# Shaping an antibody against the NAD/NADP transhydrogenase alpha subunit

A phenylalanine at the end of a helix, between a lysine and a loop bearing two tyrosines, distinguished this site on the NAD/NADP transhydrogenase alpha subunit. The structures and effects described here were all predicted by a model, and none was tested by experiment.

Target sequence: MPAMNFIVCWPDGSKDICYSPSTAISNHLQTGHDYRVEEFVLLATRALDEASERVKAKFGYYCSSAMDQFAAITLKARQFSAEQTVIVESIHAAEA

Starting antibody Fv: VH: QITLKESGPTLVKPTQTLTLTCTVSGFSLTHFLVHWIRQPPGKALEWLGVILDPRYIRYNAAFMSRLTITKDNSKNQVVLTMNNMDPVDTATYYCARGPGWDGKFLYWGQGTLVTVSS VL: DIQMTQSPSSLSASVGDRVTITCKASQDISDELAWYQQKPGKAPKLLIYDASTRATGVPDRFSGSGYGTDFTFTISSLQPEDIATYFCQQDYEIPFTFGQGTKLEIK

Computed backbone of the complex, before any changes:
């Protein structure tokens, strides 16, 4: 039901507060798990696509926030090699 | 603390245009959707519409010809405009928000009764 | 548009009774059904979403079940503060639509 935030720590130590319009992200990513950048992008992309399709089914249009997050993750990941490590620090409901 | 509050006129004459403002606090309009919903006295709630992003609005088709919803993120306001009001449009008007991009209305304003009469 | 048909329209029960209200959708809505409580002069309060999930802070005596077109809302042991109108709502697709409500009274 709720929109979710997930906090991502990239290989350079930078952190992003990421957004998903539904709980689908929890079905694809685990907190505290070390992901290869390549694997993280694949799983995050699948989760955001799933969430966006649910929005389209309800409203007749894709979720702009999911598309923006997808683009942001993809762009950020290009700064790193596929084998470097990304950590999902937390996944929690967005309240504000 | 998440809050929503409707404001605007409580009495409108037939054929006039109604403008209602939903002022929100405790959350960003860039991240959460605000819906307009009304309830005629003693009747079921009616979903009116939602603004999703600056270029994307969805309306209930029954009201679409006379309904406009806009928002100003910097003012924390979502504005409902309904043209050509009729006595059957007498209702309590609510703005509401869910936890996500859905119709699960967890947060509601207190509502404002709008009476349409001569 | 998806029509939501609710029964009964009114119901009178005693404190401690089990109360059951039903809601039927005019088409398959999966589990995309919510239940609300509304007291006179107040905004609705979300109790149950996705047919069976209680919203945060909602007492255990409130429950829901169903899938597809037929949905049930139950109060396991009626309390005095549960006097209200209860109604269902689908959020499967826009326009989101609401049942006409069940007015619940205490004998």
């Amino acid at each position: 039901m709720p929109a979710m935030n997930f906090i991502v720590c990239w290989p350079d130590g930078s952190k992003d507060i990421c957004y998903s319009p539904s709980t689908a992200i929890s079905n694809h990513l685990q907190t505290g798990h070390d992901y290869r950048v390549e694997e993280f992008v694949l799983l995050a992309t699948r989760a955001l696509d799933e969430a966006s399709e649910r929005v389209k089914a309800k409203f007749g249009y894709y979720c702009s926030s999911a598309m923006d997050q997808f683009a942001a993750i993809t762009l950020k990941a290009r700064q790193f090699s596929a084998e470097q490590t990304v950590i999902v620090e937390s996944i929690h409901a967005a309240e504000a | 603390q998440i809050t929503l509050k409707e404001s605007g006129p409580t009495l409108v004459k037939p054929t006039q245009t109604l403008t209602l403002t939903c002022t929100v606090s405790g959350f960003s309009l860039t991240h959460f959707l605000v819906h307009w919903i009304r309830q005629p006295p003693g009747k079921a709630l009616e979903w009116l519409g939602v603004i999703l992003d600056p270029r994307y609005i969805r309306y209930n088709a029954a009201f679409m010809s006379r309904l406009t919803i806009t928002k100003d993120n910097s003012k924390n306001q979502v504005v409902l405009t309904m043209n050509n009001m009729d006595p059957v449009d007498t209702a309590t008007y609510y703005c509401a928000r869910g936890p996500g991009w859905d119709g699960k209305f967890l947060y509601w304003g207190q509502g404002t009764l709008v009476t349409v009469s001569s | 548009d998806i029509q939501m048909t609710q029964s009964p329209s009114s119901l009178s029960a005693s404190v401690g009774d089990r109360v059951t209200i039903t809601c039927k959708a005019s088409q398959d809505i999966s589990d995309e059904l919510a239940w609300y409580q509304q007291k006179p002069g107040k905004a609705p309060k979300l109790l149950i979403y996705d047919a069976s999930t209680r919203a945060t802070g909602v007492p255990d005596r409130f429950s829901g079940s169903g899938y597809g077109t037929d949905f049930t809302f139950t109060i396991s042991s009626l309390q005095p503060e549960d006097i209200a109108t209860y109604f269902c709502q689908q959020d499967y697709e826009i326009p989101f639509t609401f049942g006409q409500g069940t007015k619940l009274e205490i004998k």

HC and LC mark heavy- and light-chain residues, and unprefixed residues belong to the target. Numbering runs sequentially along each chain, not by an antibody scheme. Each variant was built on and compared with the baseline, the best design so far. The starting antibody had no reliable pose on the target, so its contacts were unknown.

## Across the antibody's binding face

Variant 1 combined HC F32→W, HC W101→L and LC Y92→L, enlarging one aromatic side chain and making two others aliphatic. It was predicted to weaken binding. No dependable pose emerged to explain why.

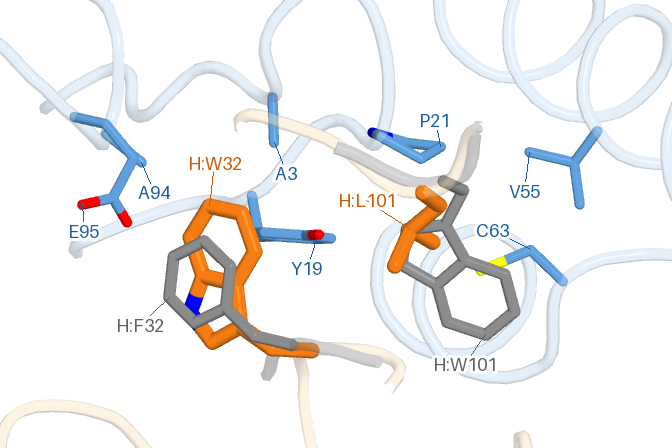
HC W101→L and HC F32→W near target Y19, V55 and E95, with old side chains in gray, new ones in orange and target residues in blue. In every panel, a dashed line is a polar contact in that particular model; the discussion ignores those that don't recur across predictions.

In variant 2, HC D53→Q and LC E93→Y removed negative charges, while HC W101→Q replaced a large ring with an amide. The modelled interaction got weaker, and the antibody's placement stayed uncertain.

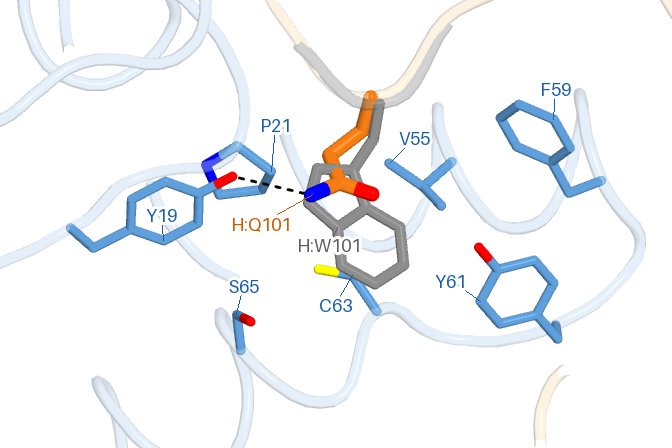
HC W101→Q beside target Y19, P21, V55 and F59.

Variant 3 altered CDR-H3 through HC R97→S, HC P99→K and HC D102→G. Together they were expected to hurt binding. Losing a proline and gaining a glycine may have loosened the loop, though no trustworthy contacts supported that inference.

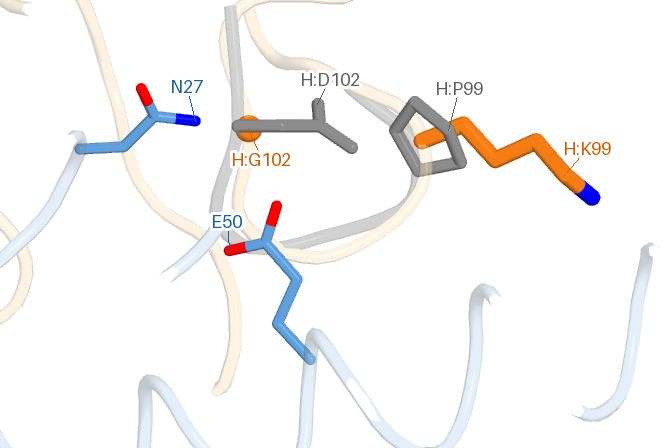
HC D102→G and HC P99→K near target N27 and E50, with the old binder laid onto the new pose.

Variant 4 added polarity with HC F32→Y, LC I94→Q and, in the framework, LC Y49→R. This set was predicted to destabilize the complex, whose geometry remained unresolved.

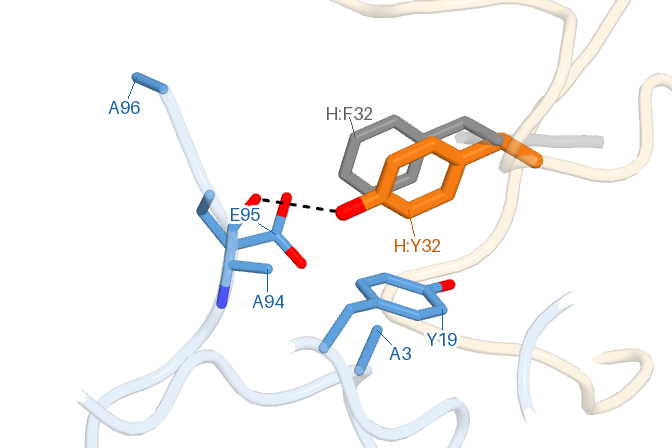
HC F32→Y near target A3, Y19 and E95.

Variant 5 carried HC F27→I, HC D102→W and LC Y49→F, which respectively removed a ring, exchanged an acid for an indole and deleted a hydroxyl. Predicted binding weakened, again without a pose firm enough to interpret.

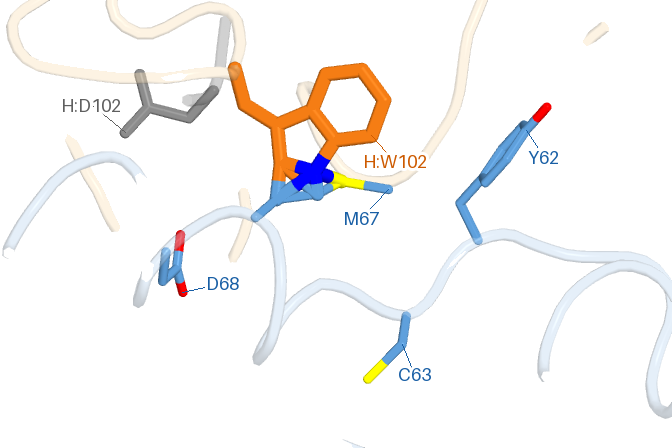
HC D102→W near target Y62, M67 and D68, with the old binder laid onto the new pose.

Bulky hydrophobic side chains entered variant 6 through HC G26→F, HC H31→L and LC I94→W. They were expected to hurt, and the added nonpolar surface produced no well-defined interface.

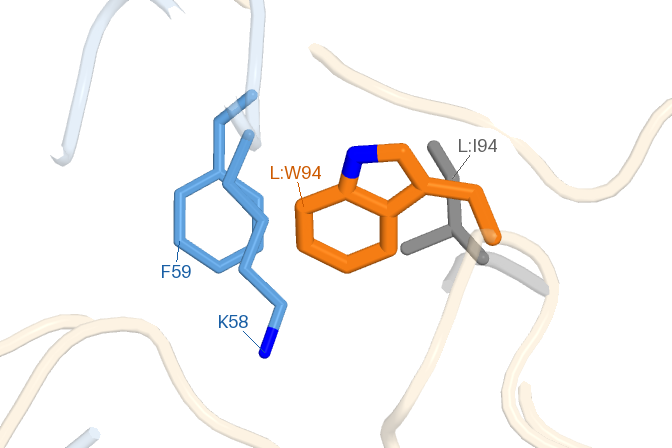
LC I94→W beside target K58 and F59, with the old binder laid onto the new pose.

Variant 7 introduced phenyl rings with HC R58→F and HC W101→F, and removed one with LC F96→M. The modelled interaction got weaker, with no reliable contacts to suggest a cause. The starting antibody remained the baseline.

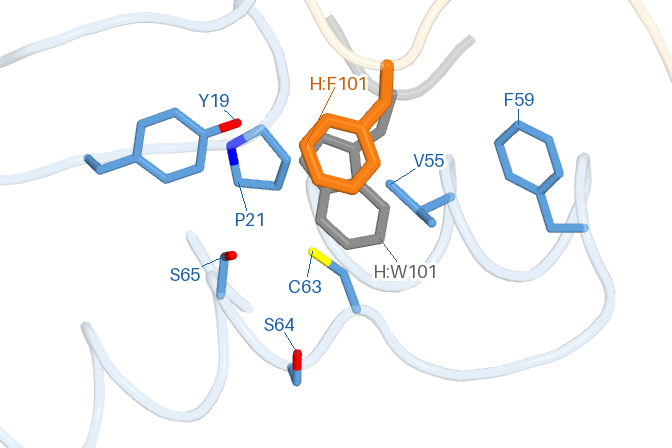
HC W101→F near target P21, V55, F59 and C63.

## CDR-H2 and CDR-H1

Variant 8 made a single substitution in CDR-H2, HC Y56→R, exchanging an aromatic ring for a long, positively charged side chain. It was predicted to strengthen binding and became the baseline. The antibody now had a credible pose, in which HC R56 lay against Y61 and hydrogen-bonded to the backbone of Y62. Arginine can rest along a ring while donating hydrogen bonds from its tip, which may have suited this loop.

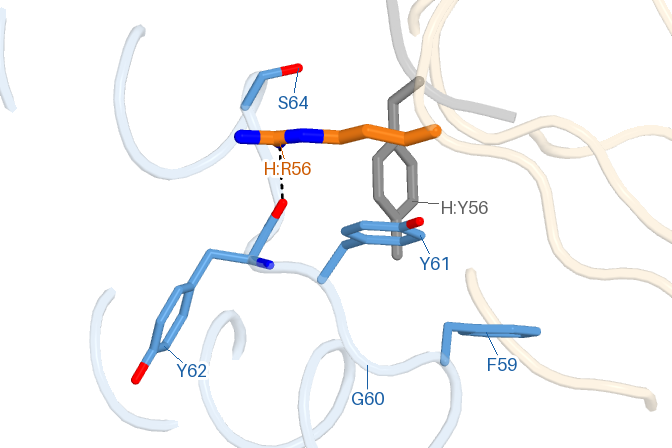
HC Y56→R beside target Y61 and Y62.

Variant 9 placed HC G26→E in CDR-H1, where glycine had only grazed E95 and A96. Predicted binding was essentially unchanged, and the substitution was not kept. Glutamate skimmed the same residues, while HC F32 lost its packing against A3. The position was probably too peripheral for the added charge to matter.

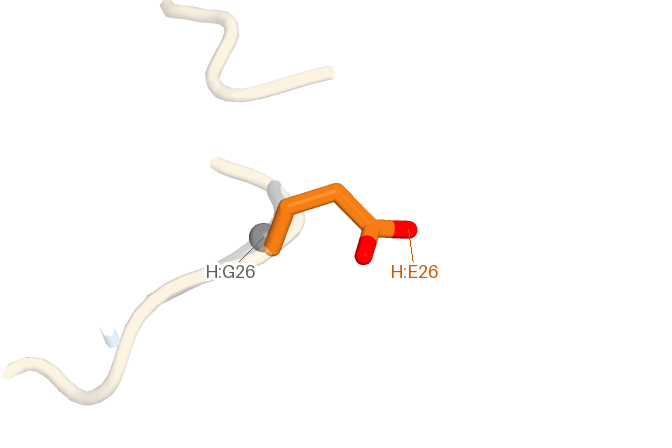
HC G26→E, with no target residue close enough to be drawn.

## CDR-H3, CDR-L3 and the target helix

Variant 10 combined HC L33→V, HC R97→K and LC I94→E. In the baseline, HC L33 and LC I94 both rested against F59, and HC R97 hydrogen-bonded to the backbone of E95. The combination was predicted to destabilize the complex severely and was discarded. The defined pose disappeared. A carboxylate beside the F59 ring was a plausible cause, but so was the shorter reach of valine or lysine.

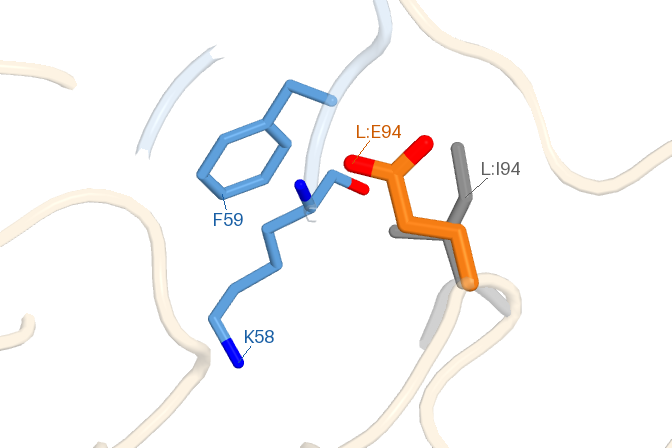
LC I94→E near target K58 and F59, with the variant laid onto the earlier design's pose.

Variant 11 brought together HC P99→L, HC W101→Y and LC I94→V. HC P99 had touched P2 and shared a backbone hydrogen bond with A3. HC W101 had hydrogen-bonded to Y19 and covered P21, V55 and C63, while LC I94 had contacted F59. The modelled interaction got stronger, and all three substitutions joined the baseline.

HC L99 preserved the proline's contacts. HC Y101 covered the same nonpolar patch but hydrogen-bonded to S65 instead, and LC V94 kept F59 while adding a backbone-to-backbone hydrogen bond with K58. Elsewhere, LC D91 gained a salt bridge with K58 and the HC I57 backbone bonded to Y61. Against this, the positive HC K104 approached K58, and contacts from HC F32 to A3 and HC D53 to S64 vanished. The smaller tyrosine and valine may have let the loops settle around the helix, although no substitution could be credited alone.

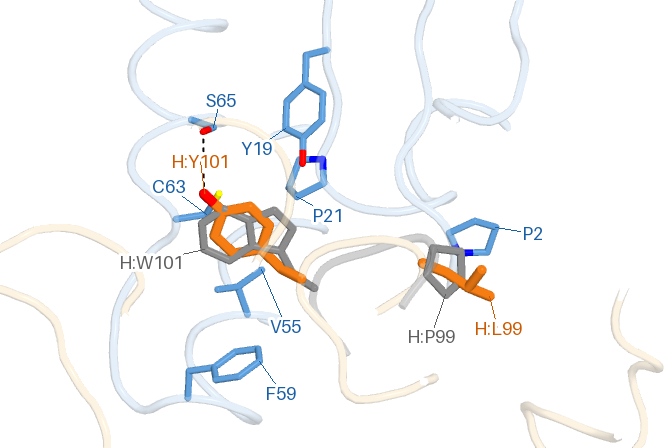
HC W101→Y and HC P99→L among target P2, P21, V55, C63 and S65.

Variant 12 introduced HC T30→N, HC Y101→R and LC Y92→H. The HC T30 backbone had hydrogen-bonded to S65, as had HC Y101 from its nonpolar patch, whereas LC Y92 had merely brushed A57 and K58. These substitutions were expected to hurt greatly and were dropped.

HC R101 retained the tyrosine's contacts and LC H92 stayed marginal, but HC N30 scarcely reached S65. HC I57 lost its bond to Y61 and HC K104 its packing with M1, while HC H31 gained a bond to the A96 backbone and HC F32 regained A3. Placing a charge against P21, V55 and C63 may have been costly: touching the same neighbors does not guarantee suitable chemistry.

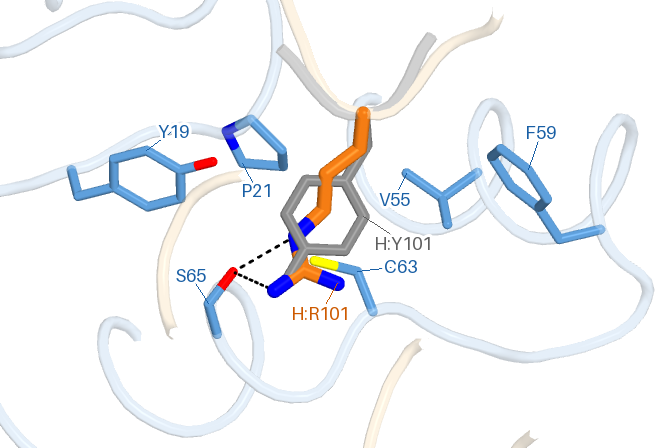
HC Y101→R near target P21, V55, C63 and S65.

## The target's tyrosine loop and its surroundings

Variant 13 reversed a charge with HC R56→E, where arginine had contacted Y61 and the Y62 backbone. This was predicted to weaken binding, so arginine stayed. Glutamate still lay against Y61 but made no bond to Y62, plausibly because a carboxylate cannot donate one. HC I57 also lost its bond to Y61 and HC R58 its packing with F59, although HC D53 recovered its bond to S64.

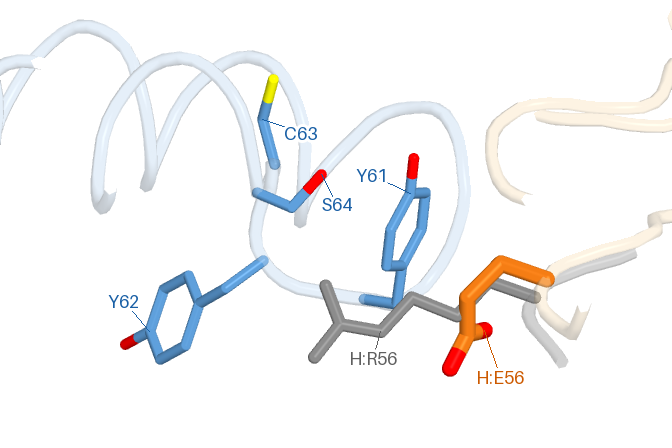
HC R56→E beside target Y61, Y62 and S64.

Variant 14 paired two reversions, HC R56→Y and HC Y101→W, with LC Y92→D. The outgoing residues had respectively engaged Y61 and Y62, contacted the nonpolar patch and S65, and grazed A57 and K58. The modelled interaction got much weaker, leaving the baseline in place.

Both restored rings packed against the target, but the hydrogen bonds to Y62 and S65 were gone, as was that from HC I57 to Y61. HC F32 regained A3, and LC D92 remained peripheral. The missing bonds may have contributed, though the three effects could not be separated.

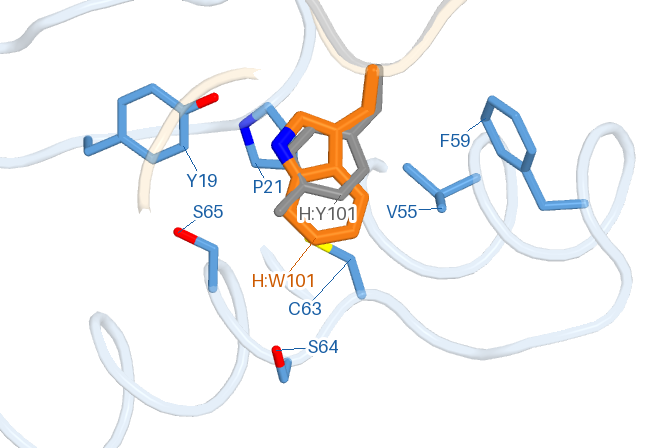
HC Y101→W near target P21, V55, C63 and S65.

Variant 15 combined HC I57→P, HC G98→D and LC Y92→D. HC I57 had bonded to Y61 through its backbone, HC G98 had made no steady contact, and LC Y92 had lightly touched A57 and K58. The set was predicted to stabilize the complex greatly and became the baseline.

HC P57 kept the backbone bond, while HC D98 only brushed F59 and LC D92 only brushed K58. Hydrogen bonds appeared elsewhere, from HC S28 to A96, HC D53 to S64 and HC D102 to M1. Meanwhile HC R58 stopped packing against Y61, and the bonds from HC R56 to Y62 and HC Y101 to S65 disappeared, so neither bond seemed indispensable. Direct contacts did not explain so large a gain. Proline may have stiffened CDR-H2, and the acids may have complemented R54 and K58 from a distance.

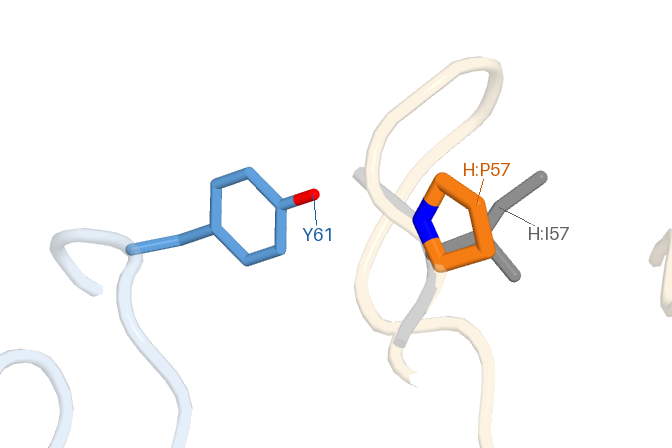
HC I57→P beside target Y61.

## The whole interface

Variant 15 was the best design overall, with far stronger predicted binding than the start. It carried HC Y56→R, HC I57→P, HC G98→D, HC P99→L, HC W101→Y, LC Y92→D and LC I94→V.

Final antibody Fv: VH: QITLKESGPTLVKPTQTLTLTCTVSGFSLTHFLVHWIRQPPGKALEWLGVILDPRRPRYNAAFMSRLTITKDNSKNQVVLTMNNMDPVDTATYYCARDLGYDGKFLYWGQGTLVTVSS VL: DIQMTQSPSSLSASVGDRVTITCKASQDISDELAWYQQKPGKAPKLLIYDASTRATGVPDRFSGSGYGTDFTFTISSLQPEDIATYFCQQDDEVPFTFGQGTKLEIK

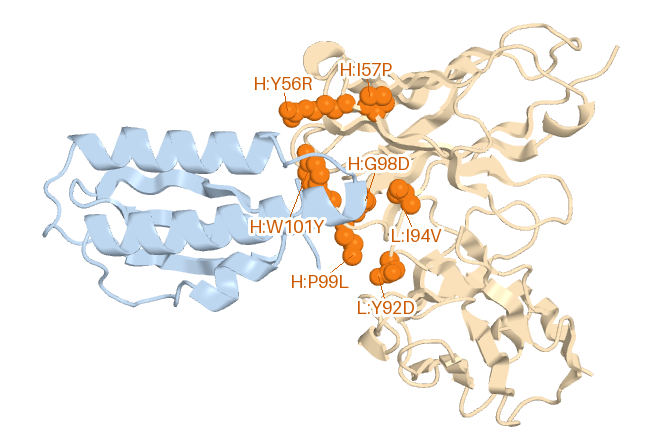
The final complex, with the target in pale blue, the binder in pale orange and side chains that differ from the start as orange spheres.

The predictions favored a largely nonpolar enclosure for target F59, formed by HC L33, HC H35, HC V50, HC L52, LC V94 and LC F96. Beside it they favored acids, with HC D102, LC E32 and LC D91 forming salt bridges to K58, and HC D102 also reaching R54. The target's ends were held by HC L99 at P2 and A3, and by HC F32, HC R97 and HC Y107 around E95.

Against Y61, arginine at HC 56 was preferred to tyrosine or glutamate, the only preference isolated by single substitutions. Tyrosine at HC 101 over P21, V55 and C63, proline at HC 57 and aspartate at HC 98 were favored only in combinations, and LC D92 appeared in both a large predicted loss and a large predicted gain. With the same caution, the predictions argued against charged side chains at LC 94 or HC 101, and against adding bulky hydrophobic groups indiscriminately.